Side-chain requirements of a minibinder against a nuclear transport factor 2 family protein

The target is a nuclear transport factor 2 family protein from Alphaproteobacteria, or possibly one domain of it. Its site consists of an exposed strand and the neighbouring helices and loops, and the binder is a 73-residue minibinder. All structures and effects on binding are computed, so they are plausible estimates and not measurements.

Target sequence: MDKIHLAQFAEATAHNDPDTAFKHVSEHIVLHSPIFDDAFIGKAEVRRVIQAVKSIVDATARTGIAEGDDRVVVFNTITLGGVSAETAELIQVDADGLIDRITVMWRPLRALLEGQGRLAGLLGRDR

Starting design: SRLERLKRALEAQAKKRGVPIARIAKENGAVIITTPKGDNVQVGNKEDVPITDETLNRFVDTVQAGVDAEAAQ

The two are predicted to dock like this:
Amino acid sequence: MDKIHLAQFAEATAHNDPDTAFKHVSEHIVLHSPIFDDAFIGKAEVRRVIQAVKSIVDATARTGIAEGDDRVVVFNTITLGGVSAETAELIQVDADGLIDRITVMWRPLRALLEGQGRLAGLLGRDR
Amino acid sequence: SRLERLKRALEAQAKKRGVPIARIAKENGAVIITTPKGDNVQVGNKEDVPITDETLNRFVDTVQAGVDAEAAQ
């Protein structure tokens, strides 16, 4: 599987460059939130969600990466509102190598609750 | 600028705590800290987050997490 778009997305994200990062994303991307039940669908909507999450996250460190044939899991530590979370992002690509699915996982529950409290209004979601 | 003050404060705090970094730079409105093995840690420049020992220590804890993860590899 061609992973050039994955690599360039990760690099641009690591440099706080969403314009470059989203060149590597499918128009049909689906994002599964660690907090909200329903998926976010489409490139513009997923970008809006990622920017909202960045607006509440104060610092992010890459802490690991696991690679599969058509996917990568990126591990981070993030800080928000005086709490820390460990995160995993499962990032998958389509046949053209463009990112078309992101599944985000956080722990512990306290960090999820802090994130929910800050994001619900920004994203227009209760749950 | 606030971004420059944040960068300098982070650099000083990391040094004070003995947390190793390879590079620190301002990029696209954030401070980017590069760990010895080349991973990036990103600290946002947010006006509602004061630059204090408390906040700087939380950010350096995040840098330390990245450094510690590299050492375990």

In the starting design, the binder's third strand and the following loop pair with the target's backbone, Q42 with target T60 and G44 with target D58. E27 and N28 meet target H15 and N16, K46 forms a salt bridge with target D58, and the second helix lies across the target's strands. Residues belong to the binder unless assigned to the target. Each trial makes one or two swaps in the working design, the best design so far, and is compared with it.

1. Binding under E27T and F59M is predicted to be roughly preserved, and the working design stays as it is. In the first strand, T27 rests against target H15 where glutamate made a hydrogen bond. In the second helix, M59 only grazes target D58 and A59, whereas phenylalanine packed against the former. K46 loses its salt bridge while T62 gains a hydrogen bond to target T79, so losses and gains may offset each other.

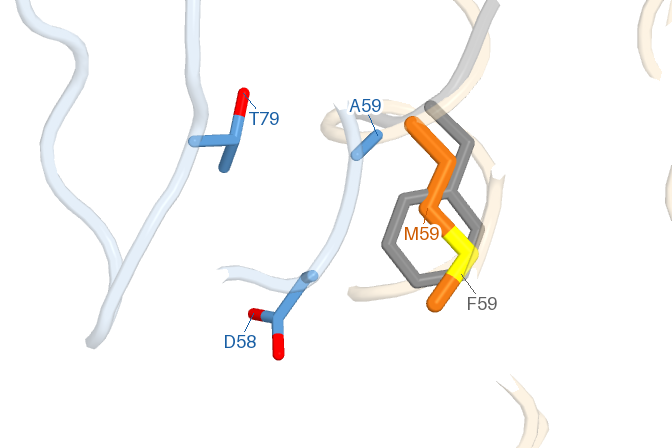
F59M with target D58, A59 and T79, showing the old side chain in gray, the new one in orange and target residues in blue. Throughout, dashed lines are the polar contacts of just the one model drawn; some don't hold up in repeat predictions, and the text doesn't count them.

2. The G44N variant is computed to bind more strongly than the working design, and replaces it. This loop position keeps its backbone pairing with target D58 and adds a hydrogen bond to the backbone of target V57. Nearby hydrogen bonds also rearrange, but the gain plausibly comes from an amide that reaches exposed backbone where glycine offers no side chain.

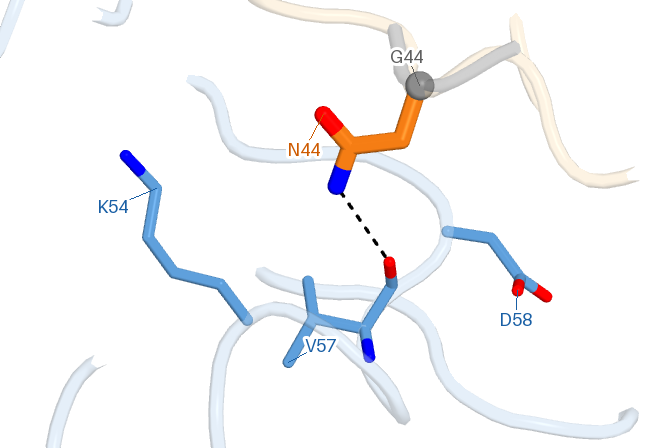
G44N with target K54, V57 and D58.

3. The binder bearing I32L and V49A is predicted to underperform the working design by a wide margin. L32, in the second strand, packs against target H15 where isoleucine brushed target A14. Loop residue 49 loses its light touch on target D58, and N40 loses its hydrogen bond to target A14. These modest changes do not readily explain so large a drop.

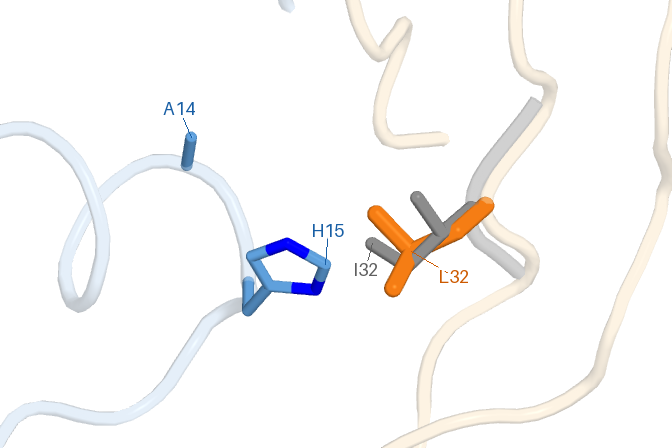
I32L with target A14 and H15.

4. If V49R and R58L are made, binding is expected to be poorer. R49 gains a salt bridge with target D58, and L58 in the second helix settles against target G82 where arginine had no stable contact. However, hydrogen bonds from E27 to target H15 and from N40 to target A14 disappear, which may outweigh the additions. Neither swap is kept.

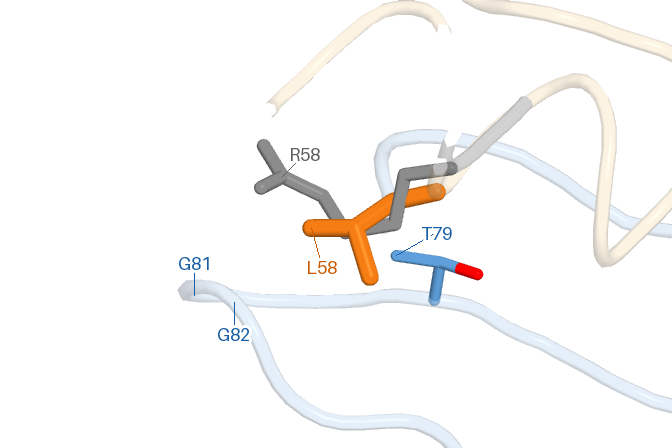
R58L with target T79, G81 and G82.

5. Against the working design, N40L is predicted to give a better binder, and it is carried forward. This third-strand residue trades a hydrogen bond to the backbone of target A14 for packing against target A14 and H15, and its own backbone now pairs with target R62. A nonpolar side chain appears to suit this patch, perhaps by letting the strand pairing extend.

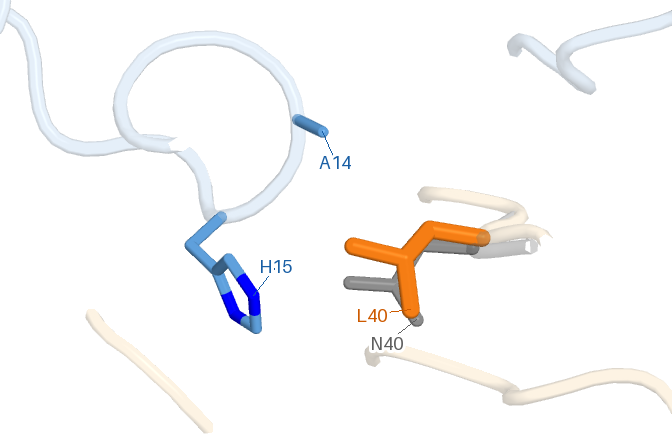
N40L with target A14 and H15.

6. Given V43Q, the variant is expected to fall far short of the working design. Both residues make only glancing contact with target D58 and A59, so direct contacts explain little. Valine favors strand conformations, and a flexible polar replacement may unsettle the third strand between the pairing residues Q42 and N44.

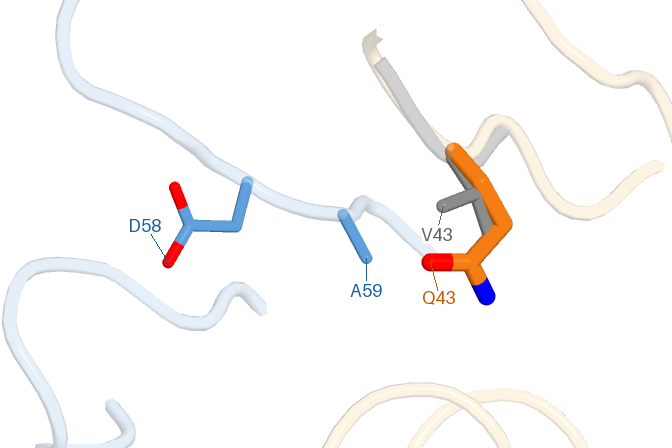
V43Q with target D58 and A59.

7. Binding under L40E and V43P is predicted to be severely impaired. The variant cannot be placed reliably on the target, so its contacts are unknown. Glutamate puts a charge where leucine packed against target A14 and H15, and proline tends to disrupt strands. Either could be responsible.

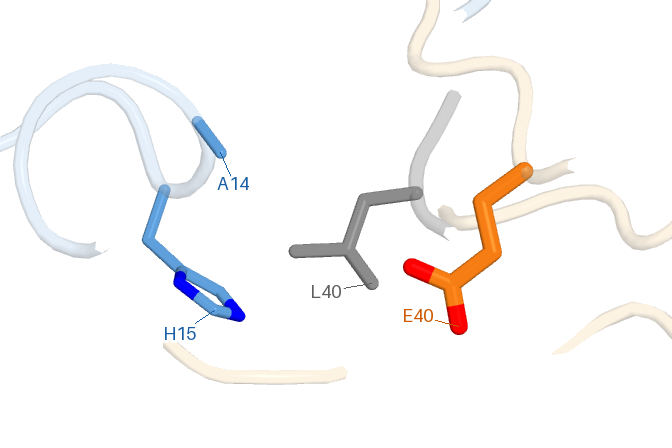
L40E with target A14 and H15.

8. The N28Y variant is computed to bind far less strongly than the working design. The loop asparagine hydrogen-bonds to target H15 and N16 and lies against the latter, whereas the tyrosine variant has no dependable bound arrangement. A bulky ring probably cannot reproduce that close polar fit.

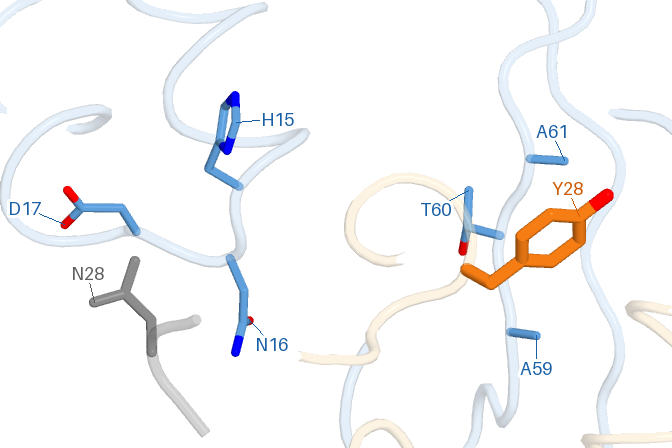
N28Y, laid onto the earlier design's pose, with target H15, N16, D17 and A59 to A61.

9. The binder bearing E27Q is predicted to underperform the working design. Glutamine lies against target H15 and bonds to its backbone, replacing glutamate's hydrogen bond to the histidine itself, and I32 loses its packing there. The carboxylate may be the better partner, although the tolerance of T27 alongside F59M suggests that it is not indispensable.

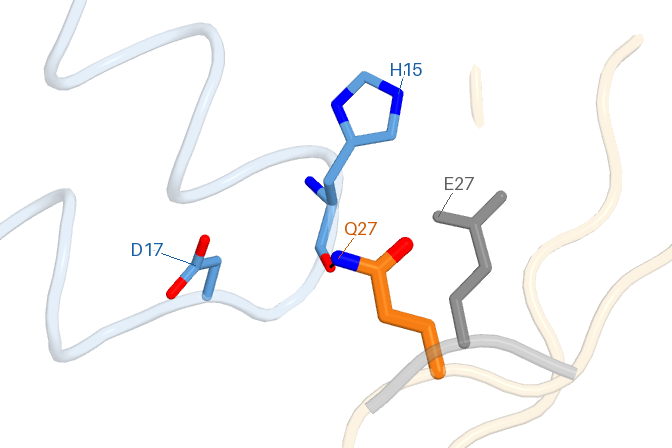
E27Q with target H15 and D17.

10. If K46E is made, binding is expected to be much poorer. The loop lysine forms a salt bridge with target D58 and hydrogen-bonds to the backbone of target S55 and I56, while glutamate holds no lasting contact. The likely cause is that a carboxylate cannot donate hydrogen bonds to backbone carbonyls and is repelled by the aspartate.

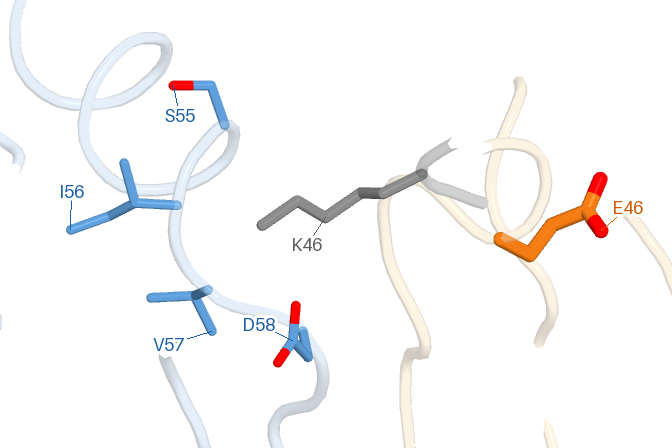
K46E with target S55, I56, V57 and D58.

11. Against the working design, A69T is predicted to give a much poorer binder. Alanine in the second helix sits against target T63, which threonine scarcely reaches. The same helix loses packing against target A59, T77 and G82, suggesting that the larger, branched side chain shifts how it sits.

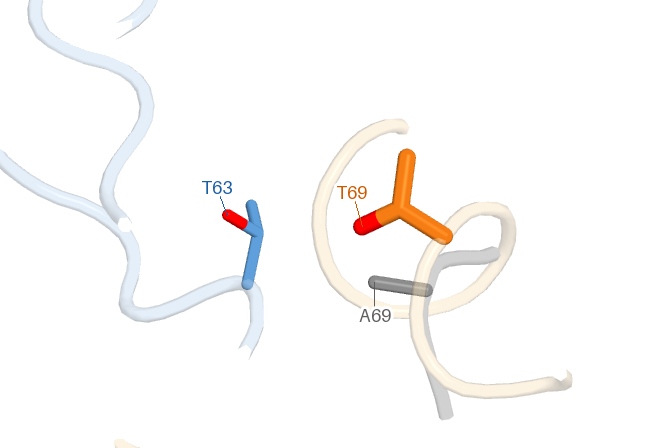
A69T with target T63.

12. Given V49F and Q73N, the variant is expected to fall short of the working design. F49 packs more fully against target D58 than valine did, while the terminal residue loses its faint contact with target T63 and G64. D48 also comes close to target D58, and repulsion between these acids may contribute to the decline.

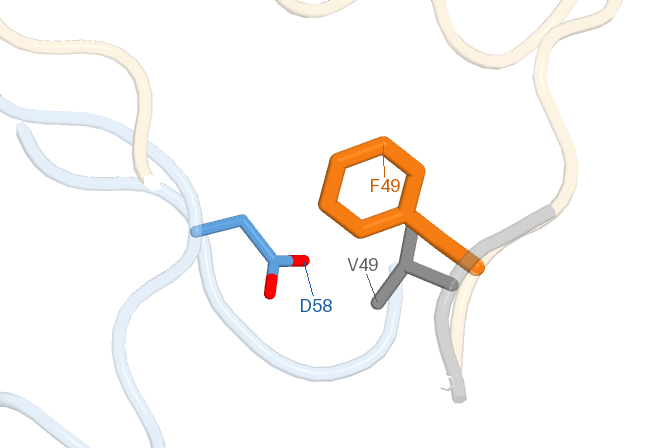
V49F with target D58.

13. Binding under T62Y is predicted to be greatly impaired. Threonine in the second helix covers target A59, T60 and A61, whereas tyrosine spreads over target A59, A61, T77 and T79 and hydrogen-bonds to target S84. Meanwhile R58, A65 and A69 lose their packing. The ring may be too bulky here, although the contacts alone do not establish the cause.

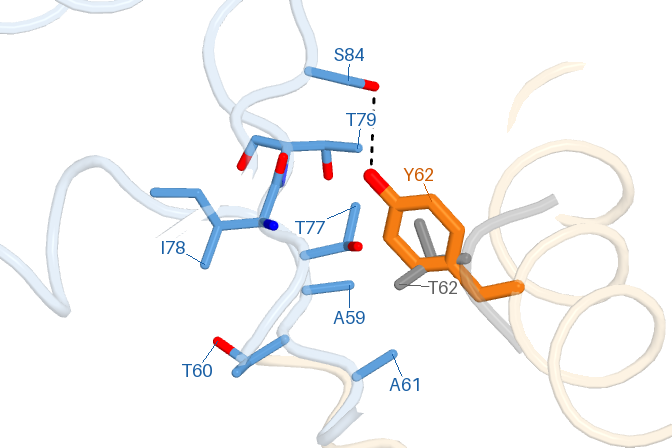
T62Y with target A59 to A61, T77 to T79 and S84.

14. The variant with F59H and T62L is computed to bind more strongly, and it becomes the working design. H59 touches target D58 more lightly than phenylalanine did, while L62 packs against target A59, A61, T77 and T79. The helix loses the same contacts as with tyrosine, so those losses alone cannot explain the previous result. A medium-sized aliphatic side chain plausibly fits this methyl-rich surface better, but neither swap is tested alone.

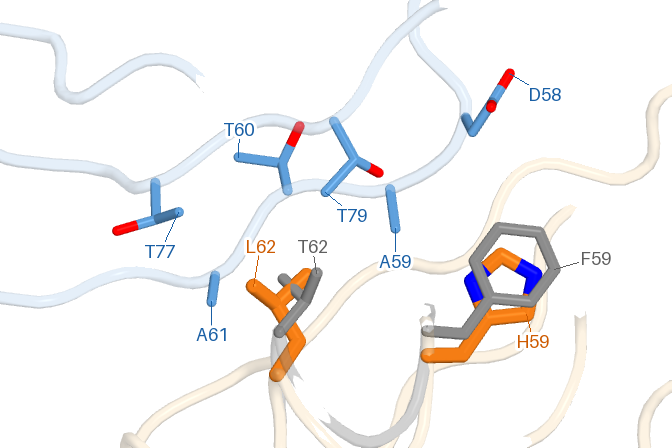
T62L and F59H with target D58 to A61, T77 and T79.

15. The binder bearing K46R and L62T is predicted to underperform the working design substantially. R46 retains lysine's salt bridge and hydrogen bonds but lies near the positively charged target R118. Threonine at 62 packs only against target A61, giving up most of leucine's coverage. This is consistent with a benefit from leucine, although arginine may share the blame.

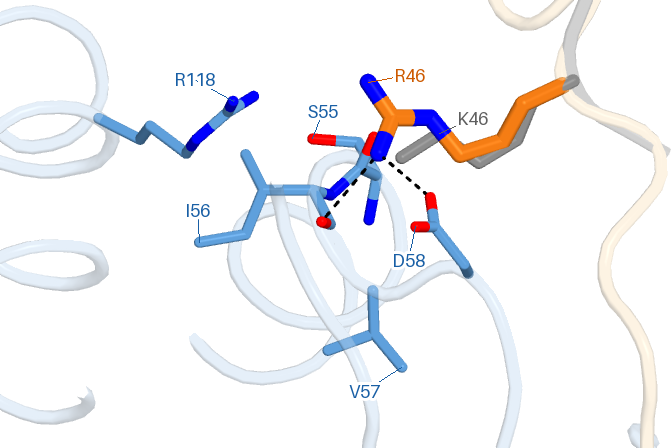
K46R with target S55 to D58 and R118.

16. If A14L and D39N are made in the binder, binding is expected to be better, and both swaps are kept. Position 14 in the first helix has no persistent target contact before or after, and position 39 in the third strand only skims target R62 in either form. The contacts do not explain the gain.

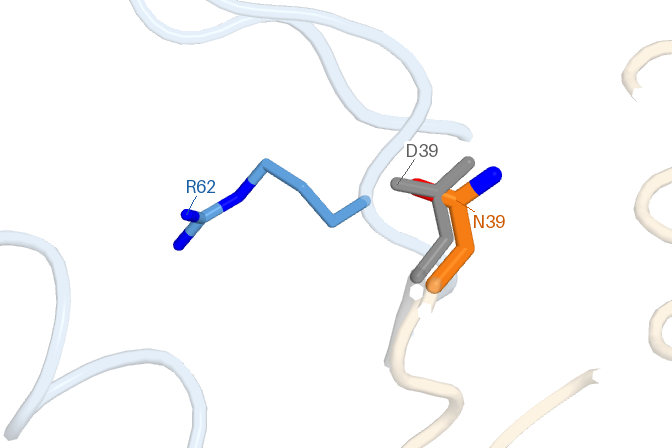
D39N with target R62.

17. Against the working design, K46N with H59Y is predicted to give a far poorer binder. N46 still hydrogen-bonds to the target's backbone, at S55 and V57, but the salt bridge with target D58 is gone. Y59 adds packing against target A59. Loss of the positive charge is a plausible cause, in keeping with K46E, though the tyrosine's effect cannot be separated from it.

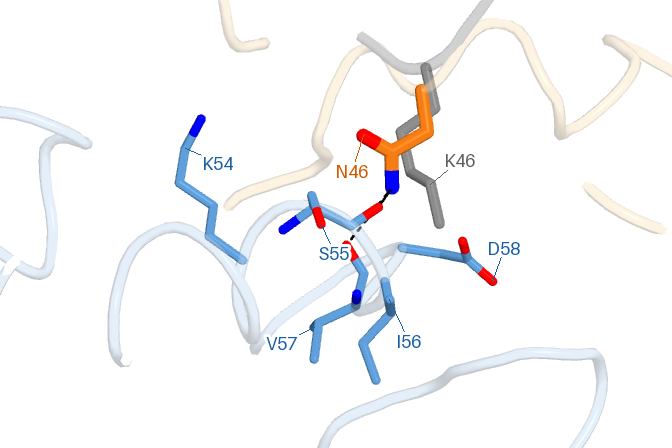
K46N with target K54 to D58.

The best design overall is that of trial 16. It carries A14L, D39N, N40L, G44N, F59H and T62L, and is predicted to bind far better than the starting design, with a confidently modelled interface.

Final design: SRLERLKRALEAQLKKRGVPIARIAKENGAVIITTPKGNLVQVNNKEDVPITDETLNRHVDLVQAGVDAEAAQ

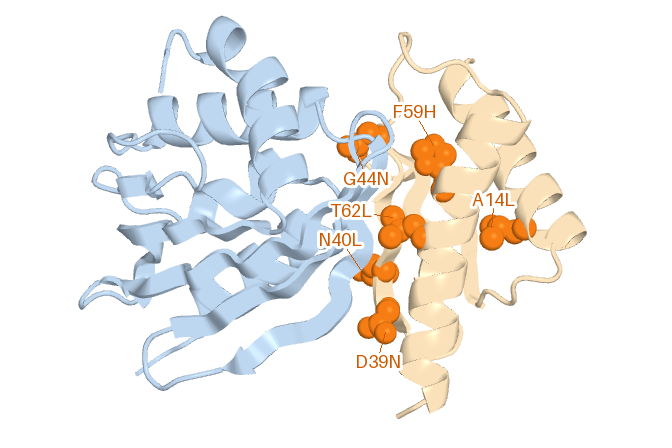
The whole final complex, with the target in pale blue, the binder in pale orange and side chains that differ from the start as orange spheres.

The predictions favor a binder whose backbone at positions 40, 42 and 44 pairs with target R62, T60 and D58. Single swaps support leucine at 40, against target A14 and H15, and asparagine at 44, bonded to the backbone of target V57. On one flank, the predictions favor lysine at 46 for target D58 and the adjacent backbone. On the other, they favor N28 and, less firmly, E27 around target H15 and N16. In the second helix, they prefer a small alanine at 69 and, on evidence from paired swaps, leucine at 62 over the target's alanine and threonine patch. They argue against tyrosine at 28 or 62, loss of the positive charge at 46, and polar or strand-breaking replacements for V43. Every variant that replaces V49 also ranks lower, though always with a second swap present. Added contacts alone do not reliably improve predicted binding, and this target appears to prefer side chains that fit their patch while leaving the strand pairing and its polar anchors intact.